The site on this target, a NUDIX hydrolase from Streptomyces, mixes two kinds of chemistry. Strands bearing many nonpolar side chains lie beside loops with several acidic ones, and a binder has to accommodate both. The binder here is a 117-residue nanobody, numbered sequentially along its chain, as is the target. All structures and binding changes come from computer prediction, not from laboratory measurement.

Target sequence: MSPALQRPVVCILAVRPHGAEGAKVLLQQRTKAKDDTPYNGYLELPQGKVNRNESLTQAAHRELAEETGLTIRRFLVGGEQTYRSVAETSVLATSQPFVCVSDPLQNHIGLCVVVEVSGNLLVTKEASGHRWYSPGELEAVIAMNRLFPLNVPMVRRFLDTSPETEDTWRS

Starting nanobody: QVQLVESGGGLVQAGGSLRLSCAASGIELFESTSAWYRQDPGKQRALVARINRIFLVKYDDSVKGRFTISRDNAKNTVHLQMNSLKPEDTAVYYCNARDLETGVEYWGQGTQVTVSS

Predicted starting complex, target first:
């Protein structure tokens, strides 16, 4: 009986600028997935598993498009630094995610990226109920226990990030 | 090298509006923290508004609800929309950017805003 492995999940904190209200963040409603009974109807970041043969940032592009129809215009945090393969058997890419959240009870390791997006929201098979949330609305969603647990530390970090103390790592 | 060029200042009557713009070259603003500062004669520059790379904003209490900072990453510009202007908003306004990789700060030359009663 082999132990189950944690599943890497890219979580996409899509932000947009909007005047005096500060940045808004995209949330979506969790669909009626058969394996998601306790959190059916909760709000979540667009997210999904990192597949074979893709990097973290490639997974982010794919998952955002599949769940929302949006395109990543740029990575604000967690963008890929390019390595060239030095051998035929290896292609390496590095990313520094905004935050990494482990949930060992649910066997997830969430890797959060922050992105600016373009395009129009589409209702998709993967997700629905897409809406842009202000910082105050995000505080309320967390306080009402309506945000998918894996995403709570990610959104909390976003809300608690001071303009003066943000992470400075970038190439 | 790095340049920040402000525009949009001038004379306006109380209750009016101005939009300040800052165009950056030699630095990518989406990789920086940008701000507007003001300076009164004989005083140190004071923060008016700041926007970081993930679009979190901070305002001085005296301008909340009247001023809006924004950044256009595609055009590499940062702006300050100044509404409901008051005579006490009269000052020289400076664009500031801090490169998050190097920590180096850059400043524009300043633009005068004058609000007449």
């Amino acid at each position: 009986m082999s132990p189950a492995l944690q599943r890497p999940v890219v979580c996409i904190l899509a932000v947009r600028p909007h005047g005096a209200e500060g940045a808004k963040v995209l949330l979506q409603q969790r669909t009626k997935a058969k394996d998601d009974t306790p959190y059916n109807g909760y709000l979540e970041l667009p997210q999904g598993k990192v597949n074979r043969n893709e990097s973290l940032t490639q997974a982010a592009h794919r998952e955002l498009a599949e769940e929302t129809g949006l395109t990543i215009r740029r990575f604000l945090v967690g963008g890929e630094q390019t390595y060239r393969s030095v051998a035929e058997t290896s292609v390496l890419a590095t990313s520094q995610p905004f935050v990494c959240v482990s949930d060992p009870l649910q066997n997830h390791i969430g890797l959060c990226v922050v992105v600016e997006v373009s395009g129009n929201l589409l209702v998709t098979k993967e997700a629905s109920g897409h809406r842009w949330y202000s910082p105050g609305e995000l505080e309320a969603v967390i306080a009402m226990n309506r945000l998918f647990p894996l995403n709570v530390p990610m959104v909390r970090r976003f809300l608690d990030t001071s303009p003066e103390t943000e992470d400075t790592w970038r190439s | 090298q790095v340049q920040l060029v402000e525009s949009g200042g001038g004379l306006v009557q109380a209750g009016g509006s101005l939009r300040l713009s800052c165009a950056a070259s030699g630095i990518e603003l989406f990789e920086s923290t940008s701000a507007w500062y003001r300076q009164d004669p004989g005083k140190q520059r004071a923060l008016v508004a700041r926007i970081n790379r993930i679009f979190l904003v901070k305002y001085d209490d005296s301008v909340k609800g009247r001023f809006t900072i924004s950044r256009d990453n595609a055009k590499n510009t940062v702006h300050l929309q100044m509404n409901s202007l008051k005579p006490e908003d009269t000052a020289v306004y400076y664009c500031n950017a801090r490169d998050l990789e190097t920590g180096v700060e850059y400043w524009g030359q300043g633009t005068q805003v004058t609000v007449s009663s």

Each step makes one swap in the template, the best design so far. The first template is the starting nanobody, which has no reliably predicted binding position.

## Step 1: V57L

Predicted binding after V57L remains comparable. The swap adds one carbon to a nonpolar side chain in the binder's CDR2 loop. Neither version settles on the target, so there are no contacts to compare, and Val57 stays.

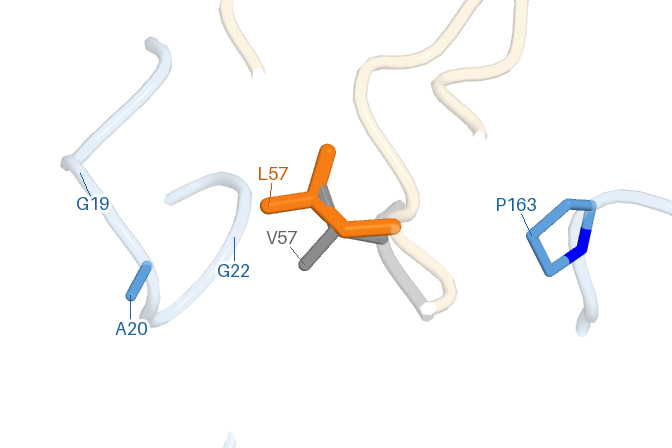
V57L near target Gly19, Ala20, Gly22 and Pro163, with the old side chain gray, the new one orange and target residues blue. Each close-up shows one of several predicted models, with close polar atoms joined by dashes; only those that persist from model to model count as bonds in the text.

## Step 2: F30M

Carrying F30M, the nanobody is predicted to bind more weakly than the template. A flexible thioether chain replaces a rigid aromatic ring in CDR1. The docking stays uncertain, leaving the loss unexplained, and Phe30 is kept.

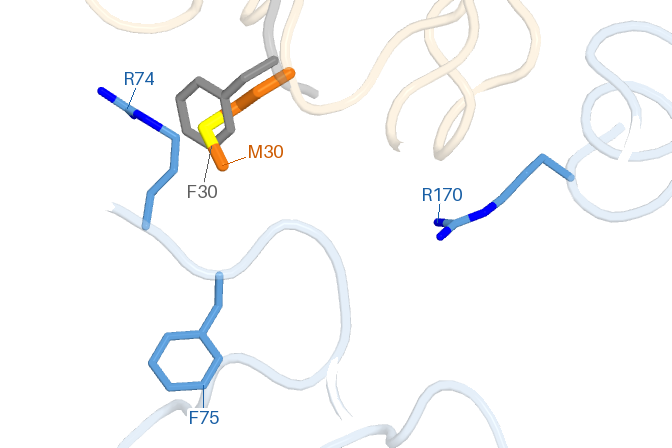
F30M near target Arg74, Phe75 and Arg170.

## Step 3: F55L

For F55L, the prediction is worse binding. This CDR2 position remains hydrophobic but loses its flat ring. Neither design has a dependable placement that could show why this matters, and Phe55 stays.

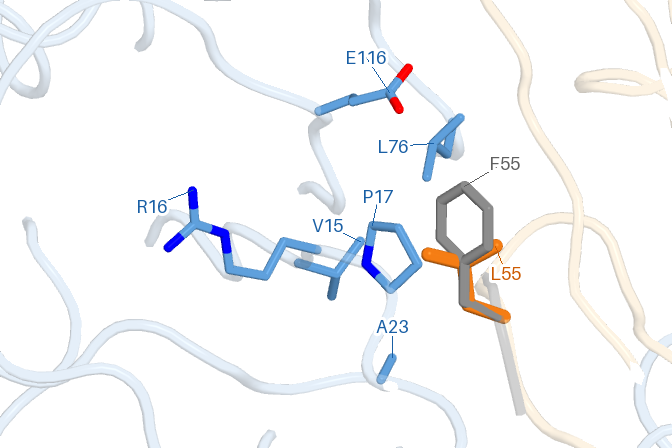
F55L near target Val15, Pro17, Ala23, Leu76 and Glu116.

## Step 4: R98V

The modelled interaction is essentially unaffected by R98V. A long, positive side chain in CDR3 becomes short and nonpolar. The template offers no reliable contacts for comparison, and Val98 finds no consistent partner on the target. Arg98 remains.

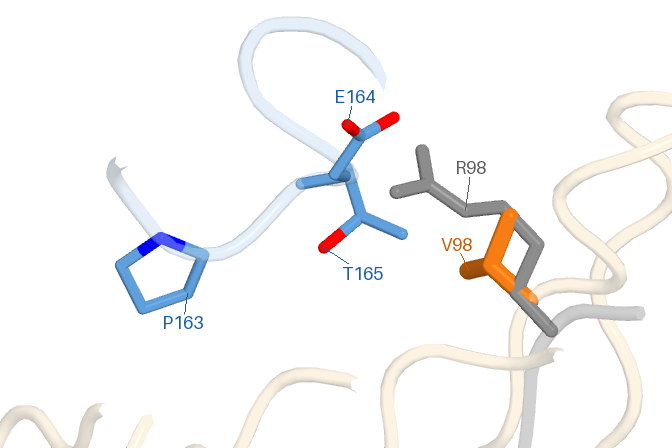
R98V near target Pro163, Glu164 and Thr165.

## Step 5: E31I

E31I leaves predicted affinity about where it is. Replacing a negative charge in CDR1 with a branched hydrocarbon does not settle the nanobody's position, and the swap is dropped.

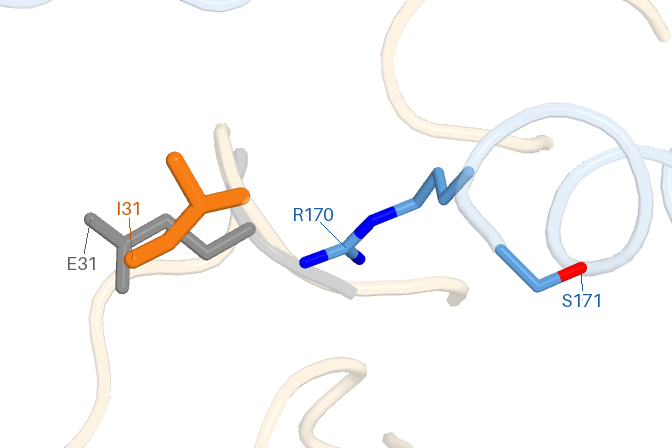
E31I near target Arg170 and Ser171.

## Step 6: F55S

The F55S variant is predicted to be an impaired binder. A small hydroxyl-bearing side chain replaces the CDR2 ring, again without a defined binding position. Since leucine also falls short, size or aromatic shape may matter here. Phe55 stays.

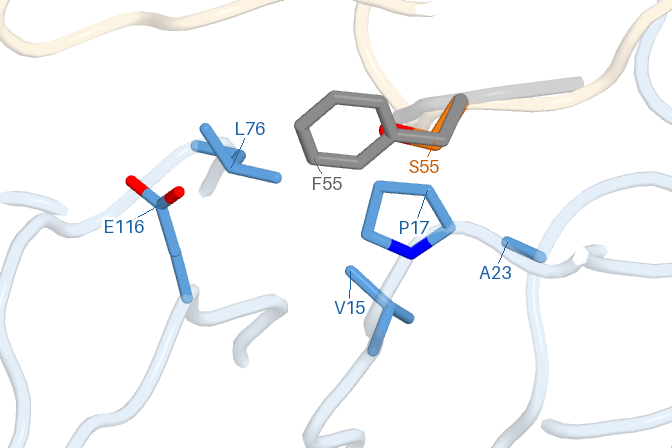
F55S near target Val15, Pro17, Ala23, Leu76 and Glu116.

## Step 7: N52D

Computed binding deteriorates after N52D. Aspartate keeps the shape of this CDR2 asparagine but trades its hydrogen-bond-donating amide for a negative charge. No trustworthy contacts are available to link that change to the result, and Asn52 is retained.

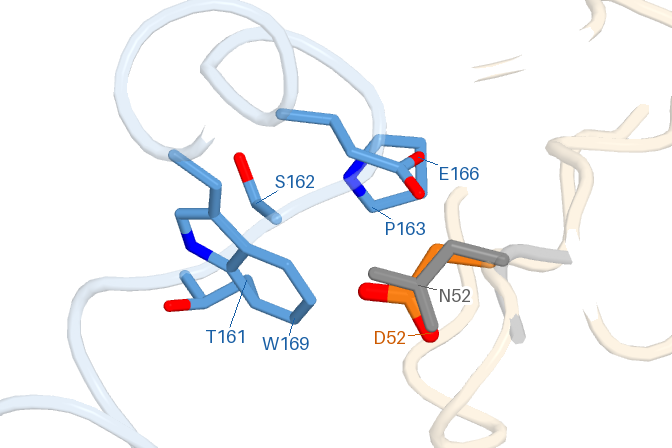
N52D near target Thr161, Ser162, Pro163, Glu166 and Trp169.

## Step 8: F55G

With F55G, the nanobody is expected to be a weaker binder than the template. Glycine removes the side chain and makes the CDR2 backbone more flexible. The placement is still unresolved, but leucine, serine and glycine all trail phenylalanine, which points to the ring itself. The template is unchanged.

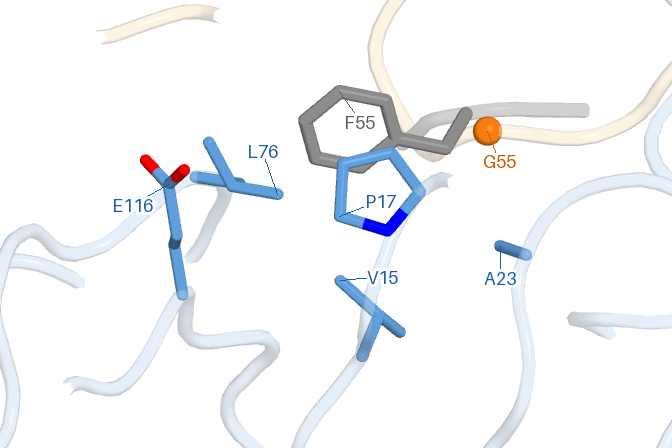
F55G near target Val15, Pro17, Ala23, Leu76 and Glu116.

## Step 9: E31Q

For E31Q, the predicted result is better binding. The template has no settled position, whereas the variant docks with its CDR1 Gln31 hydrogen-bonded to the backbone of target Phe75, in a strand. Isoleucine also removes the charge without helping, so the gain plausibly depends on the amide, which can donate a hydrogen bond as well as accept one. E31Q enters the template.

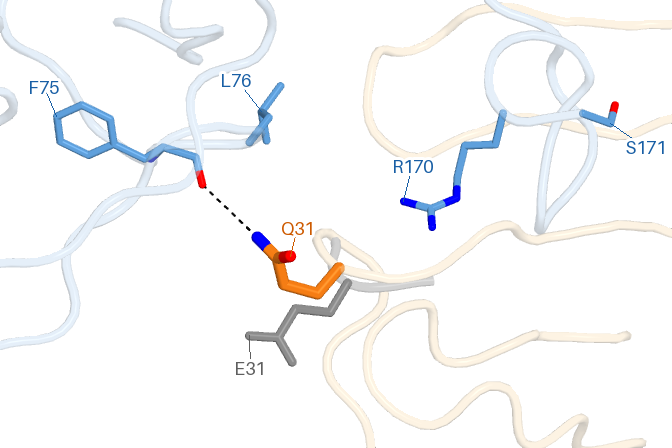
E31Q near target Phe75, Leu76, Arg170 and Ser171.

## Step 10: K58H

The predicted interaction changes little with K58H. In CDR2, Lys58 forms a salt bridge with target Glu164, while His58 rests against the neighboring Pro163 instead. The new packing may offset the lost charge pair, or neither may contribute much on this loop. Lys58 stays.

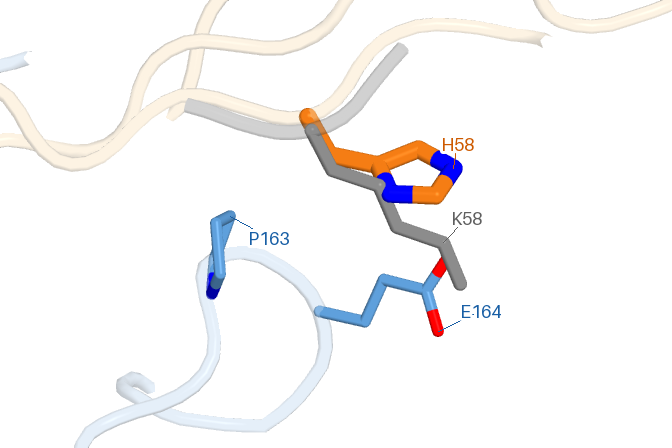
K58H near target Pro163 and Glu164.

## Step 11: I54F

I54F greatly improves predicted affinity. Ile54, in CDR2, already lies against target Phe98 and Val114 in the strands, Phe158 in a helix and Thr161 in a loop. Phe54 keeps these partners and also reaches Leu76 and Val77, while binder Phe55 gives up its contact with Leu76. The larger ring appears to fill this mostly hydrophobic patch more completely, shielding more of it from water. I54F joins E31Q in the template.

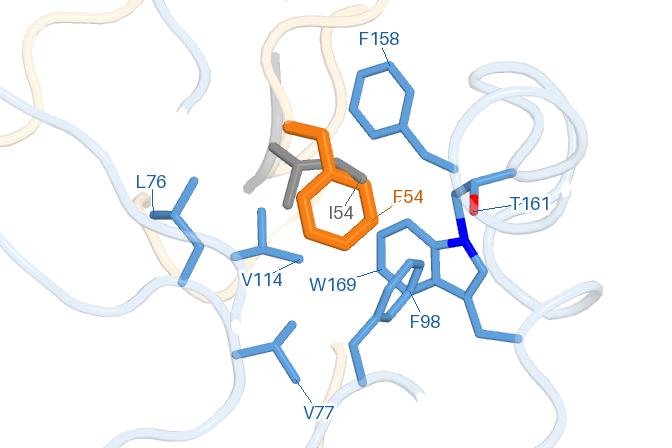
I54F near target Leu76, Val77, Phe98, Val114, Phe158, Thr161 and Trp169.

## Step 12: R53L

The R53L variant is modelled as a roughly equivalent binder. Arg53, in CDR2, only grazes target Leu76, Val77 and Glu166, whereas Leu53 sits against Leu76. That nonpolar contact brings no evident advantage, perhaps because binder Phe54 already covers the same residue. Arg53 is kept.

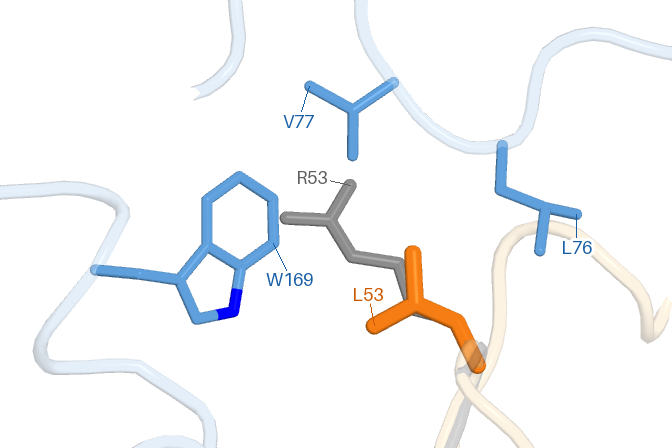
R53L near target Leu76, Val77 and Trp169.

## Step 13: N52I

Predicted binding deteriorates sharply after N52I. Binder Asn52 lies against target Pro163 and Glu166 and forms a hydrogen bond with Glu166. Ile52 touches both and adds Thr161, but its side chain cannot make that bond. Nearby, binder Phe54 loses target Leu76, and binder Leu56 loses Thr161.

Aspartate also does worse here, and neither replacement has a side-chain donor. The amide therefore seems to matter, both as a partner for the acidic loop and possibly as a support for the shape of CDR2. Asn52 stays.

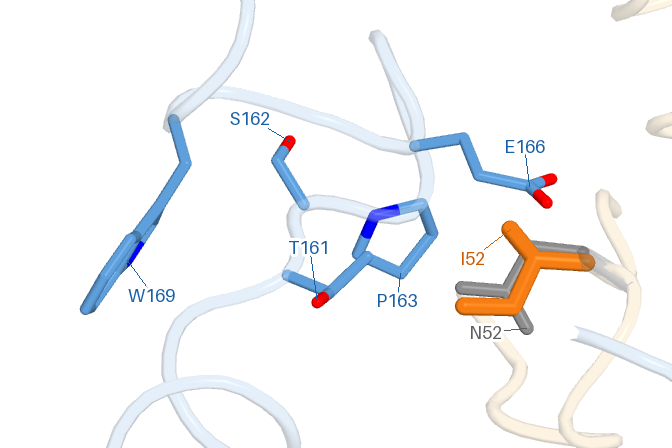
N52I near target Thr161, Ser162, Pro163, Glu166 and Trp169.

## Step 14: F55L

Carrying F55L, now alongside Gln31 and Phe54, the nanobody is again predicted to bind more weakly. Binder Phe55 covers target Val15, Pro17 and Ala23, and its backbone forms a hydrogen bond with that of Ala23. Leu55 keeps the bond and the Pro17 and Ala23 contacts but misses Val15, and binder Leu56 loses target Thr161. A broad ring probably covers this strand surface better than a smaller side chain, consistent with the serine and glycine results. Phe55 is retained.

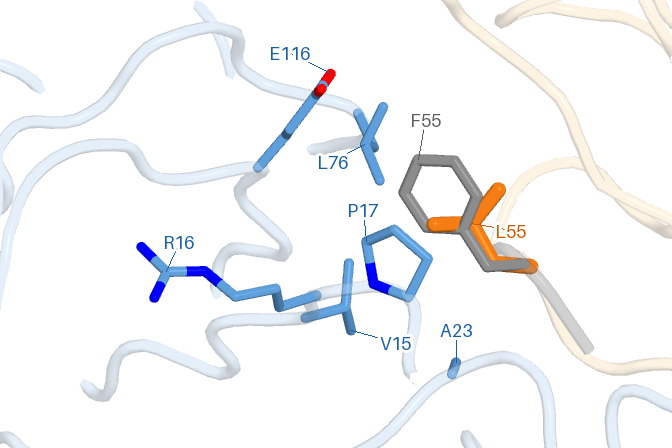
F55L near target Val15, Pro17, Ala23, Leu76 and Glu116.

## Step 15: V57L

For V57L on the present template, the prediction is better binding. Valine and leucine both lie against target Gly22, while binder Phe55 loses Val15 and binder Leu56 loses Thr161. These contacts do not explain the gain, and they show that the same two losses in step 14 need not be harmful in themselves. The swap is neutral in step 1, so its value apparently depends on the rest of the design. V57L enters the template.

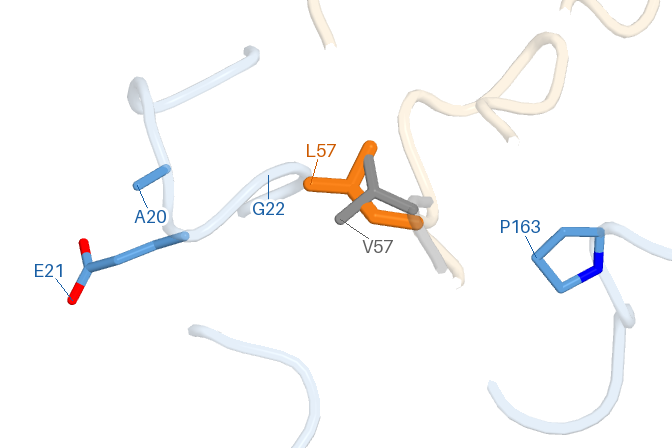
V57L near target Ala20, Glu21, Gly22 and Pro163.

## Step 16: F54L

The computed interaction suffers with F54L. Binder Leu54 holds target Phe98, Val114, Phe158 and Thr161 but loses Leu76 and Val77, leaving the same partners that isoleucine has in step 11. Elsewhere, binder Leu56 trades target Ala23 for Thr161, and target Arg170 gains a salt bridge with binder Glu101 but also comes close to the like-charged binder Arg53. The shared shortfall of leucine and isoleucine suggests that the ring's reach is the main factor. Phe54 stays.

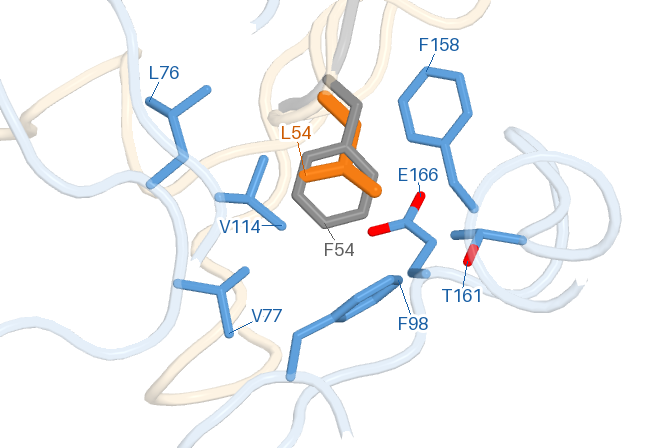
F54L near target Leu76, Val77, Phe98, Val114, Phe158, Thr161 and Glu166.

## The final design

The best design carries E31Q, I54F and V57L. It is predicted to bind far better than the starting nanobody, although confidence in its modelled interface is only moderate.

Final nanobody: QVQLVESGGGLVQAGGSLRLSCAASGIELFQSTSAWYRQDPGKQRALVARINRFFLLKYDDSVKGRFTISRDNAKNTVHLQMNSLKPEDTAVYYCNARDLETGVEYWGQGTQVTVSS

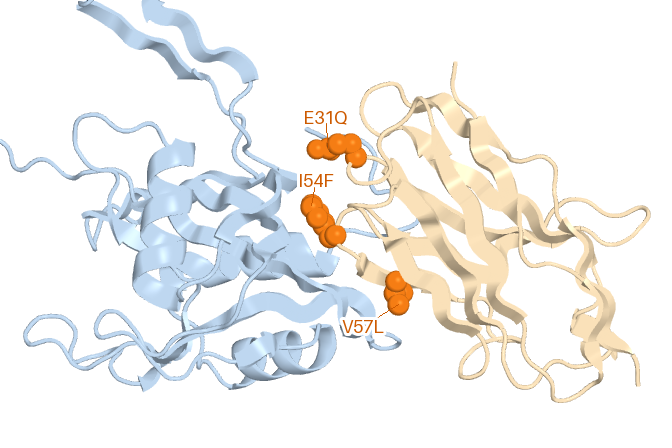
The whole final complex, with the target pale blue, the binder pale orange and the side chains that differ from the start as orange spheres.

## What the predictions favor

CDR2 carries most of the modelled interface. The predictions favor phenylalanine at binder position 54, spanning target Leu76, Val77, Phe98, Val114, Phe158 and Thr161. They favor another at 55, against target Pro17, Ala23 and Glu116, with a backbone hydrogen bond to Ala23. Leucine is preferred at 57, beside target Gly22, though only in the later template. In CDR1, phenylalanine suits position 30, against target Arg74 and Leu76. Glutamine is favored at 31, although its bond to target Phe75 is not among the final contacts.

The target's acidic loop takes polar partners. Its Glu166 forms hydrogen bonds with binder Asn52 and Thr33 and a salt bridge with Arg53, while target Glu164 and Asp167 pair with binder Lys58 and Arg98. Of these, only Asn52 proves sensitive to replacement. Thr33 is untested, and the three basic residues can each be swapped with little predicted effect in the templates tried.

Overall, the predictions favor aromatic rings on the nonpolar surface and a neutral hydrogen-bond donor facing target Glu166. They argue against smaller, nonaromatic side chains at binder positions 30, 54 and 55, and against an acidic or hydrophobic residue at 52.